Designing an antibody against a Burkholderia DUF2623 protein

The target is a DUF2623 domain-containing protein from Burkholderia, possibly just one domain of it. The site spans helices and loops, with hydrophobic patches flanked by acidic residues. Every structure and binding effect here is computed, not measured.

Target sequence: MATKSQKPQSALDAGYEAGMQADVEPSDYDMSFFEPDYRLGFVVGHSTAESIRRASPMAAAVMAADLGPRYNVPLDVLLEQLELPDDLCGIVEEAYEPGDPDDDESEEDDLA

Starting antibody Fv: VH: DVQLQESGPGLVKPSQSLSLTCTVTGYSITRISNWNWIRQFPGNELEWMGYINFSGSTYYNPSLKSRISITRDTSKNQFFLQLNPVTTEDTATYYCARLSFVLILFQYWGQGTLVTVSA VL: DIKMTQSPSLMSASPGEKVTMTCSASSSVQAFYWYQQKPRSSPKPWIYLASNLASGVPARFSGSGSGTSYSLTISSMEAEDAATYYCQQSSSTTPTFGAGTKLEIK

Co-folded model of the target and the binder:
Amino acid sequence: MATKSQKPQSALDAGYEAGMQADVEPSDYDMSFFEPDYRLGFVVGHSTAESIRRASPMAAAVMAADLGPRYNVPLDVLLEQLELPDDLCGIVEEAYEPGDPDDDESEEDDLA
Amino acid sequence: DVQLQESGPGLVKPSQSLSLTCTVTGYSITRISNWNWIRQFPGNELEWMGYINFSGSTYYNPSLKSRISITRDTSKNQFFLQLNPVTTEDTATYYCARLSFVLILFQYWGQGTLVTVSA
Amino acid sequence: DIKMTQSPSLMSASPGEKVTMTCSASSSVQAFYWYQQKPRSSPKPWIYLASNLASGVPARFSGSGSGTSYSLTISSMEAEDAATYYCQQSSSTTPTFGAGTKLEIK
């Protein structure tokens, strides 16, 4: 069993541990009060937990694609940290693209 | 483009200290990753020794806890292994390795350095 | 610690033969991996999260298993596949490796 030192955690480390352990994702609003490094760490940690639970790198990509934009984590920083297989990076990248090709946001919003 | 390279003395006497350096290029050791030491004995058995994470927190194999120290110098992008005291049973090839978090994979390994502990 | 037992410790296969090697864990593991190692080289990631091929690994390789029982299969042996294969687990405890299966070409 590995032993942990007693050193204070960075925001990045704290976010990663929280993301690994979370059963329920914090709301976008609650997350907005955390530092950028905490939010990055959380997305990476929660995506890691999902990849383990599903034994699937696709599951990590889907989770990161959901949380990255919602938690305002810059795409380039997120992709650098995730180190997903190249063919799965597109899933995350597509989530950051504007929904502009057919401009249906008004129709998409009528259910909210 | 991430590369790790071990360096240090290849011969150490019993009861002394083993000290190794891992030099990392192409990736900052302060970014999300765990920076590990793993050794391989002459019979090819692999043993995870411990890591220092991106924030400087350390985690050690309990079998080594009283003898191992892992530290880093972020300005040189290096991390270090110290094992004290050593016996001939510590003769092994020592690897530094980077664990990627999303896949929890020892993705990048150094080339390894043989350390012989001998009188 | 979770003990990883690989079987067989040594095996041989002719080109074109199907190869299967196994790894069992003393208790359920969270995440499971395979590494390939050739002489005078460091281990290379080969299969991660039980069944996913690492970058550059030929499609003839596959991994399967869950809980305590895992396998690596080569659908058709090639000379370059001769190597030692190690299984490895990650859990909330210490990562541990199997003792390896040495695969030789006949």

Numbering is sequential along each chain, and antibody residues are marked heavy-chain or light-chain. At the start, the heavy-chain loops cover target L12, Y16, V44, I52 and L82 and form salt bridges with E80 and E83. The light chain sits against target S51, A55 and P57. Each design modifies the baseline, the best design so far.

1. What does heavy-chain N53E + S100D do? N53 in CDR-H2 grazes target D13, and S100 in CDR-H3 grazes target E83. Prediction: Predicted affinity decreases sharply. No reliable pose emerges, but placing two acids beside target acids probably causes repulsion.

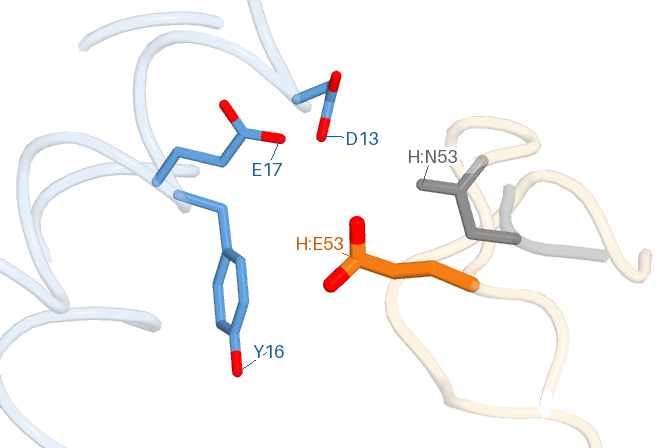
Heavy-chain N53E near target D13, Y16 and E17, with the old side chain gray, the new one orange and target residues blue. In every panel, a dashed line is a polar contact in that particular model; the discussion ignores those that don't recur across predictions.

2. How does light-chain L49W + T94V fare? L49 in CDR-L2 rests against target S51 and A55, while T94 has no lasting contact. Prediction: Predicted binding is greatly reduced. The complex cannot be modelled confidently; tryptophan may be too bulky for the space leucine occupies.

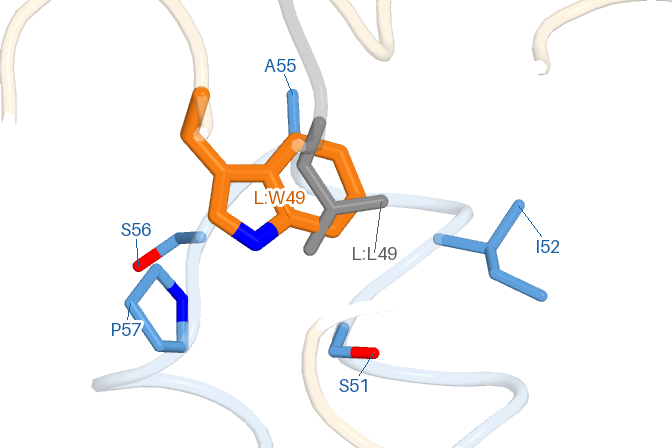
Light-chain L49W beside target S51, A55 and P57.

3. What about heavy-chain F101L + I104Q, both in CDR-H3? F101 lies against target Y16, and I104 against target T48 and I52. Prediction: Predicted affinity increases, and this becomes the baseline. Both new residues keep those partners. The L101 backbone adds a hydrogen bond to target T48, and heavy-chain S57 gains one to target D13. The smaller leucine may let the loop settle closer, though neither swap is tested alone.

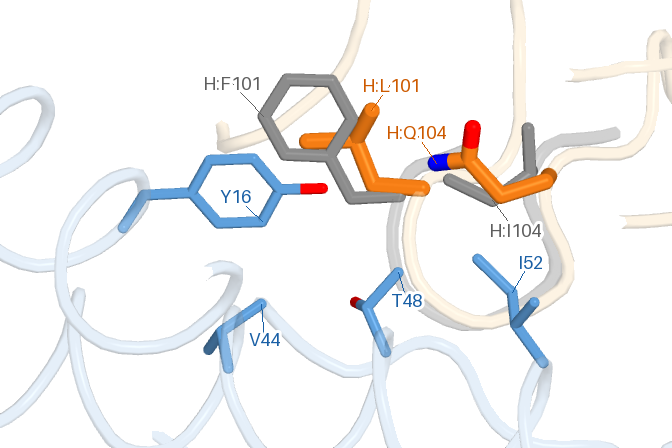
Heavy-chain F101L + I104Q with target Y16, T48 and I52.

4. What follows from heavy-chain R31D + T58I + V102W + Q104F? R31 in CDR-H1 touches target Q81, and T58 pairs backbones with target S5. V102 meets target S51 and L82, and Q104 meets target T48 and I52. Prediction: The set is expected to reduce affinity. W102 spreads across a hydrophobic patch including target P57, L82 and L84, and F104 reaches target M20. However, heavy-chain L103 loses target P57, and D31 only brushes Q81. The larger rings may displace useful contacts.

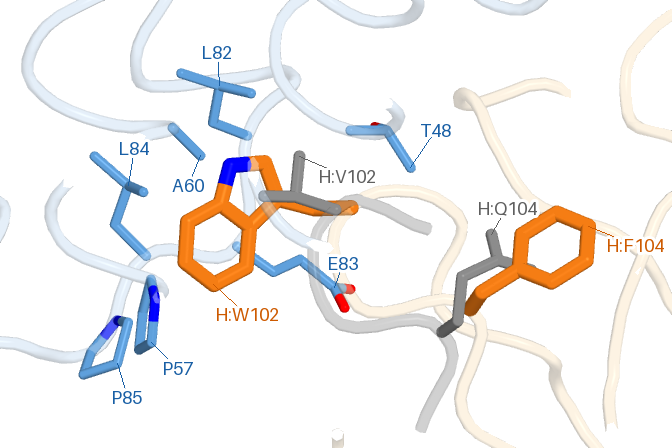
Heavy-chain V102W + Q104F among target T48, P57, L82 and L84.

5. What happens with heavy-chain S100L and light-chain Q30K + A31L + A50T? S100 skims target E83, Q30 in CDR-L1 skims target I52, and neither alanine has a steady partner. Prediction: Predicted binding is improved, so all four swaps carry forward. Heavy-chain L100 presses against target E83. Light-chain K30 hydrogen-bonds to the target R53 backbone and L31 covers target I52 and A55, while T50 stays unengaged. The longer side chains plausibly fill gaps, outweighing hydrogen bonds lost to target D13 and T48.

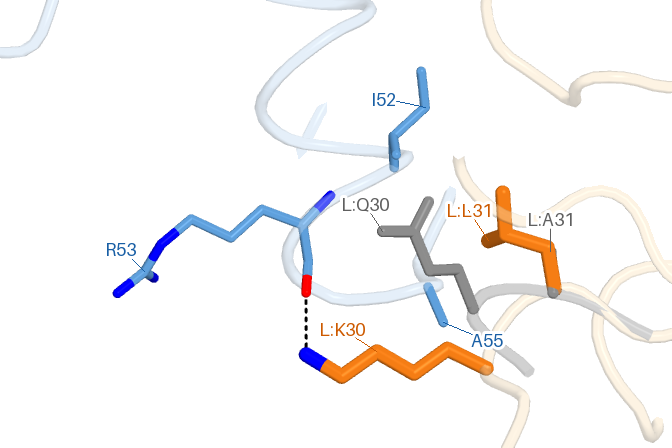
Light-chain Q30K + A31L near target I52, R53 and A55, with the old binder overlaid on the new pose.

6. How do heavy-chain S55N and light-chain L31F perform? S55 in CDR-H2 hydrogen-bonds to target D13, and L31 covers target I52 and A55. Prediction: Predicted affinity decreases steeply. N55 adds a hydrogen bond to target E17 and F31 keeps leucine's partners, but light-chain L49 loses target A55. The ring may crowd that patch, although these changes hardly explain so large a drop.

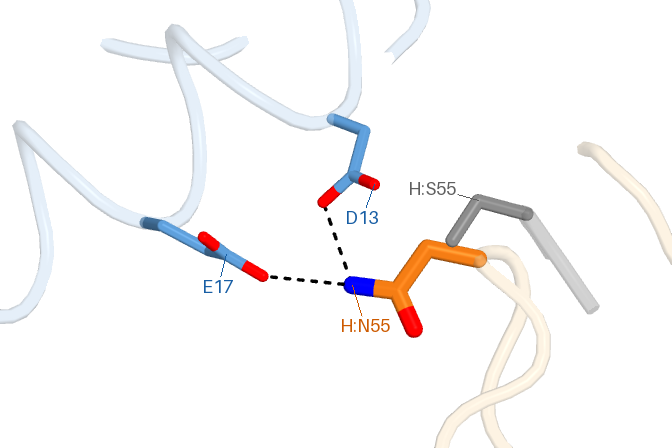
Heavy-chain S55N beside target D13 and E17.

7. What comes of heavy-chain R31S + I32F + S55N with light-chain Y48I? R31 forms a salt bridge with target E80, I32 nestles among target L12, Y16, V44 and Q81, and S55 bonds to target D13. Framework Y48 lightly touches target P57 and P85. Prediction: Predicted binding is strongly reduced. F32 keeps its neighbours and adds target G41, but the salt bridge and the D13 hydrogen bond disappear, and I48 has no steady contact. These losses, with thinner packing elsewhere, probably outweigh the gain.

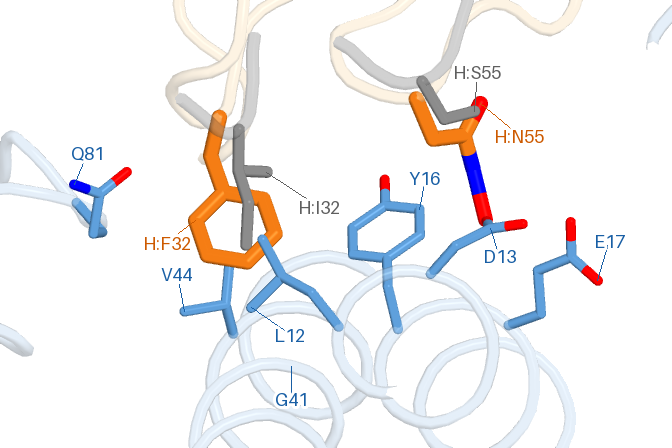
Heavy-chain I32F + S55N with target L12, D13, Y16 and V44.

8. Does heavy-chain Y59V + V102N change anything? Y59 lies against target K4. V102 contacts target L82 and bonds through its backbone to target S51. Prediction: This pair is expected to reduce affinity considerably. V59 retains K4, and N102 retains S51 but trades L82 packing for a hydrogen bond to the target E83 backbone. An amide may be a poor fit for this hydrophobic spot.

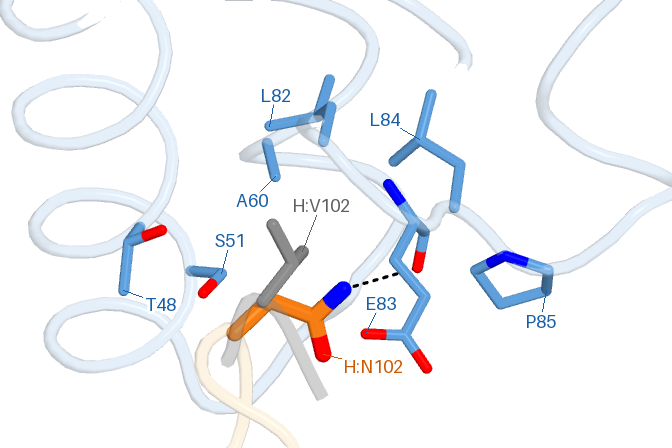
Heavy-chain V102N near target S51, L82 and E83.

9. What is the effect of heavy-chain R98E with light-chain L49G? R98 in CDR-H3 forms a salt bridge with target E83, and L49 lies along target A55, S56 and P57. Prediction: There is a large decrease in predicted affinity. E98 puts a negative charge beside E83, and G49 has no side chain to reach the target. Repulsion and lost packing likely both contribute.

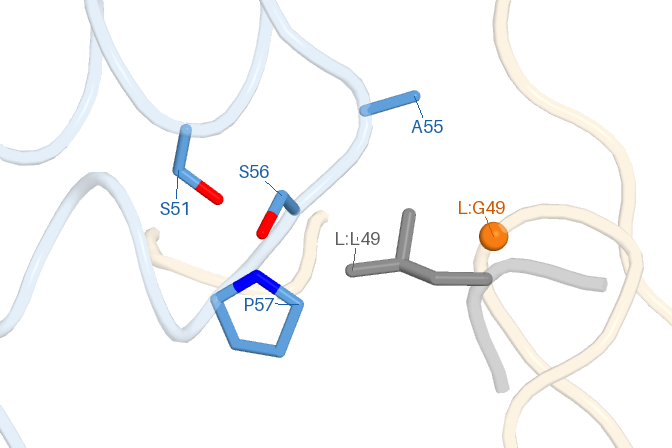
Light-chain L49G beside target A55, S56 and P57.

10. Where do heavy-chain L103T and light-chain Y48G lead? L103 sits against target P57 and P85, which Y48 only brushes. Prediction: Predicted binding is much reduced. T103 still meets both prolines, while G48 loses touch. Proline rings offer nonpolar surface, which these smaller residues probably cover less well.

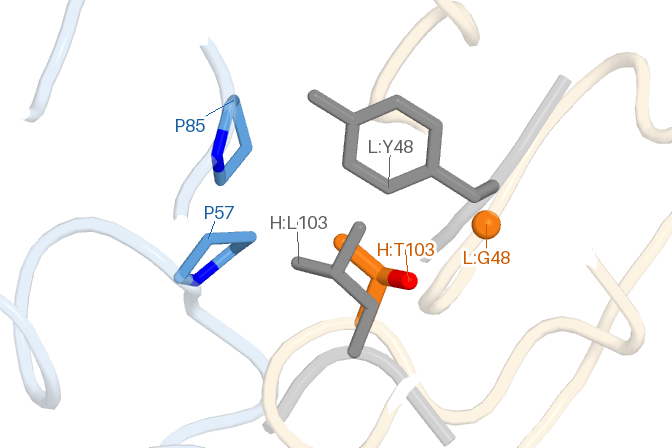
Heavy-chain L103T and light-chain Y48G with target P57 and P85.

11. What does heavy-chain N34G + Q107D bring? Neither N34 in CDR-H1 nor Q107 in CDR-H3 touches the target consistently. Prediction: The pair is expected to enhance affinity and joins the baseline. The new residues also lack steady contacts, yet target E83 gains a hydrogen bond from heavy-chain Y27 and a salt bridge from heavy-chain R31. Heavy-chain S55 loses its bond to target D13. The benefit seems indirect, perhaps from a shift in loop shape.

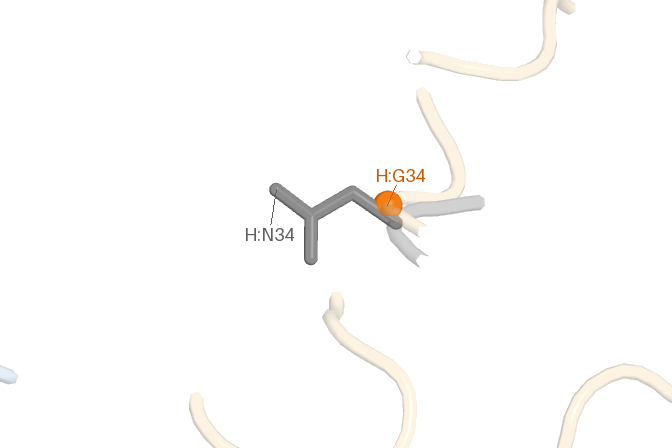
Heavy-chain N34G, with no target residue close enough to draw.

12. How about heavy-chain L100F with light-chain L31Y? L100 rests on target E83, and L31 on target I52 and A55. Prediction: Predicted affinity decreases greatly. There is no trustworthy pose to inspect, but rigid aromatic rings may not fit where leucines do.

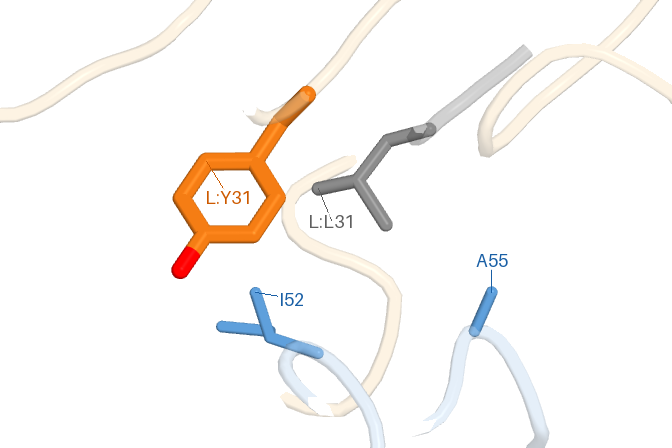
Light-chain L31Y beside target I52 and A55.

13. What results from heavy-chain S57D + Q104I? S57 in CDR-H2 grazes target S5, and Q104, originally isoleucine, contacts target I52. Prediction: Predicted binding is sharply reduced. I104 keeps I52, while D57 bonds to the S5 backbone but lands near target E17. Repulsion between these acids is a plausible cause, though losing glutamine may also matter.

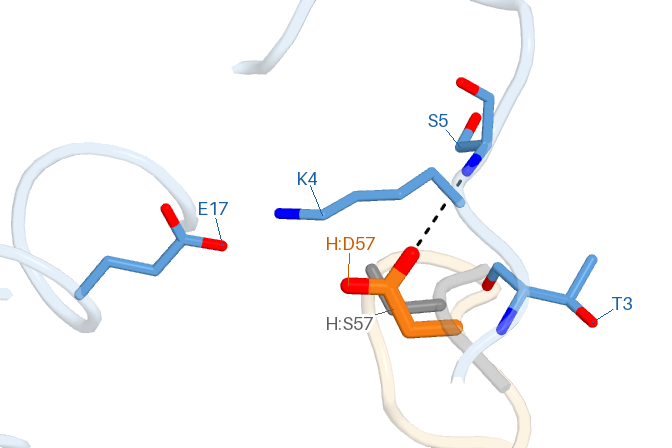
Heavy-chain S57D near target S5 and E17.

14. How does heavy-chain Y27F combine with light-chain Y48K? Y27 in CDR-H1 hydrogen-bonds to target E83, and Y48 now leans on target P57. Prediction: The swaps are expected to reduce affinity substantially. The pose is uncertain, but phenylalanine lacks the bonding hydroxyl, and lysine probably covers proline less well than a ring does.

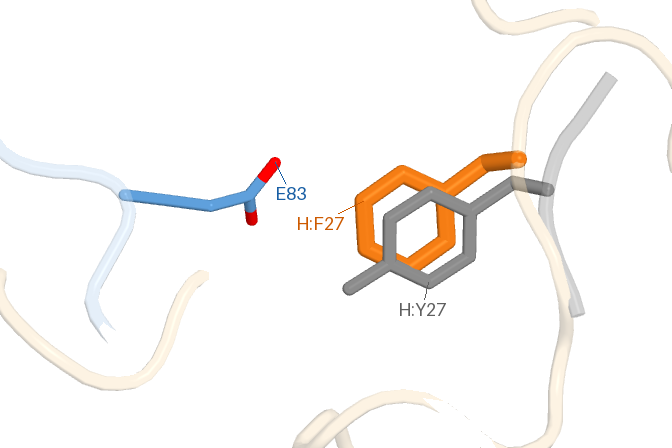
Heavy-chain Y27F beside target E83.

15. What do heavy-chain R31L + L101P and light-chain L31R + L49Q do? Heavy-chain R31 pairs with target E80 and E83, and L101 touches target Y16. The light-chain leucines cover target I52, A55 and S56. Prediction: Predicted affinity decreases by a wide margin. Both of those salt bridges vanish, and heavy-chain P101 scarcely reaches Y16. Light-chain R31 and Q49 hydrogen-bond to target I52 and S51 respectively, but light-chain K30 loses target R53. The new bonds apparently cannot replace the lost charge pairing and packing.

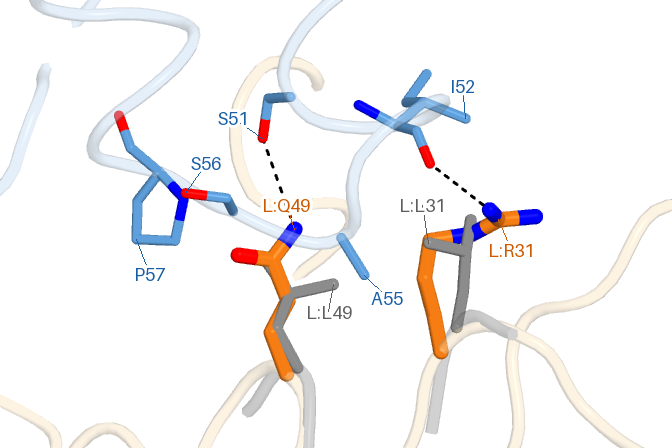
Light-chain L31R + L49Q with target S51, I52 and A55.

The best design overall is design 11, whose predicted binding is greatly improved over the start, with a confidently modelled interface. It carries heavy-chain N34G + S100L + F101L + I104Q + Q107D and light-chain Q30K + A31L + A50T.

Final antibody Fv: VH: DVQLQESGPGLVKPSQSLSLTCTVTGYSITRISGWNWIRQFPGNELEWMGYINFSGSTYYNPSLKSRISITRDTSKNQFFLQLNPVTTEDTATYYCARLLLVLQLFDYWGQGTLVTVSA VL: DIKMTQSPSLMSASPGEKVTMTCSASSSVKLFYWYQQKPRSSPKPWIYLTSNLASGVPARFSGSGSGTSYSLTISSMEAEDAATYYCQQSSSTTPTFGAGTKLEIK

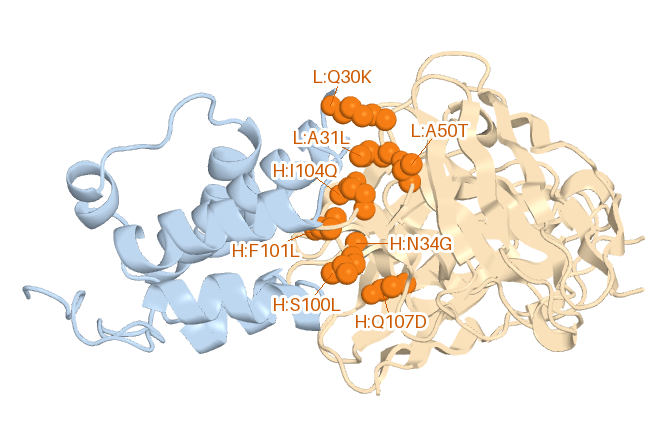
The final complex, with the target pale blue, the binder pale orange and side chains that differ from the start as orange spheres.

What does this target want from a binder? Because swaps always come in groups, preferences at single positions are inferences. At target E80 and E83, the predictions favor positive charges and hydrogen-bond donors: arginine at heavy-chain 31 and 98, and tyrosine at heavy-chain 27. Light-chain K30 supplies another donor to the target R53 backbone.

Elsewhere they mostly favor medium-sized aliphatic side chains. Heavy-chain I32 and L101, alongside the aromatic F54, cover the patch around target Y16. Heavy-chain L100, V102 and L103 meet target E83, L82 and the prolines P57 and P85. Light-chain L31 and L49 cover target I52, A55 and S56. The favored design also has glutamine at heavy-chain 104 against target I52, and tyrosine at light-chain 48 against target P57.

The predictions argue against acids facing target D13, E17 or E83, and against aromatic rings at heavy-chain 100 and 102 or light-chain 31 and 49. They also disfavor tiny or polar replacements at heavy-chain 102 and 103 or light-chain 48 and 49. An extra hydrogen bond is no assurance of higher predicted affinity, especially when it comes at the cost of a salt bridge or hydrophobic packing.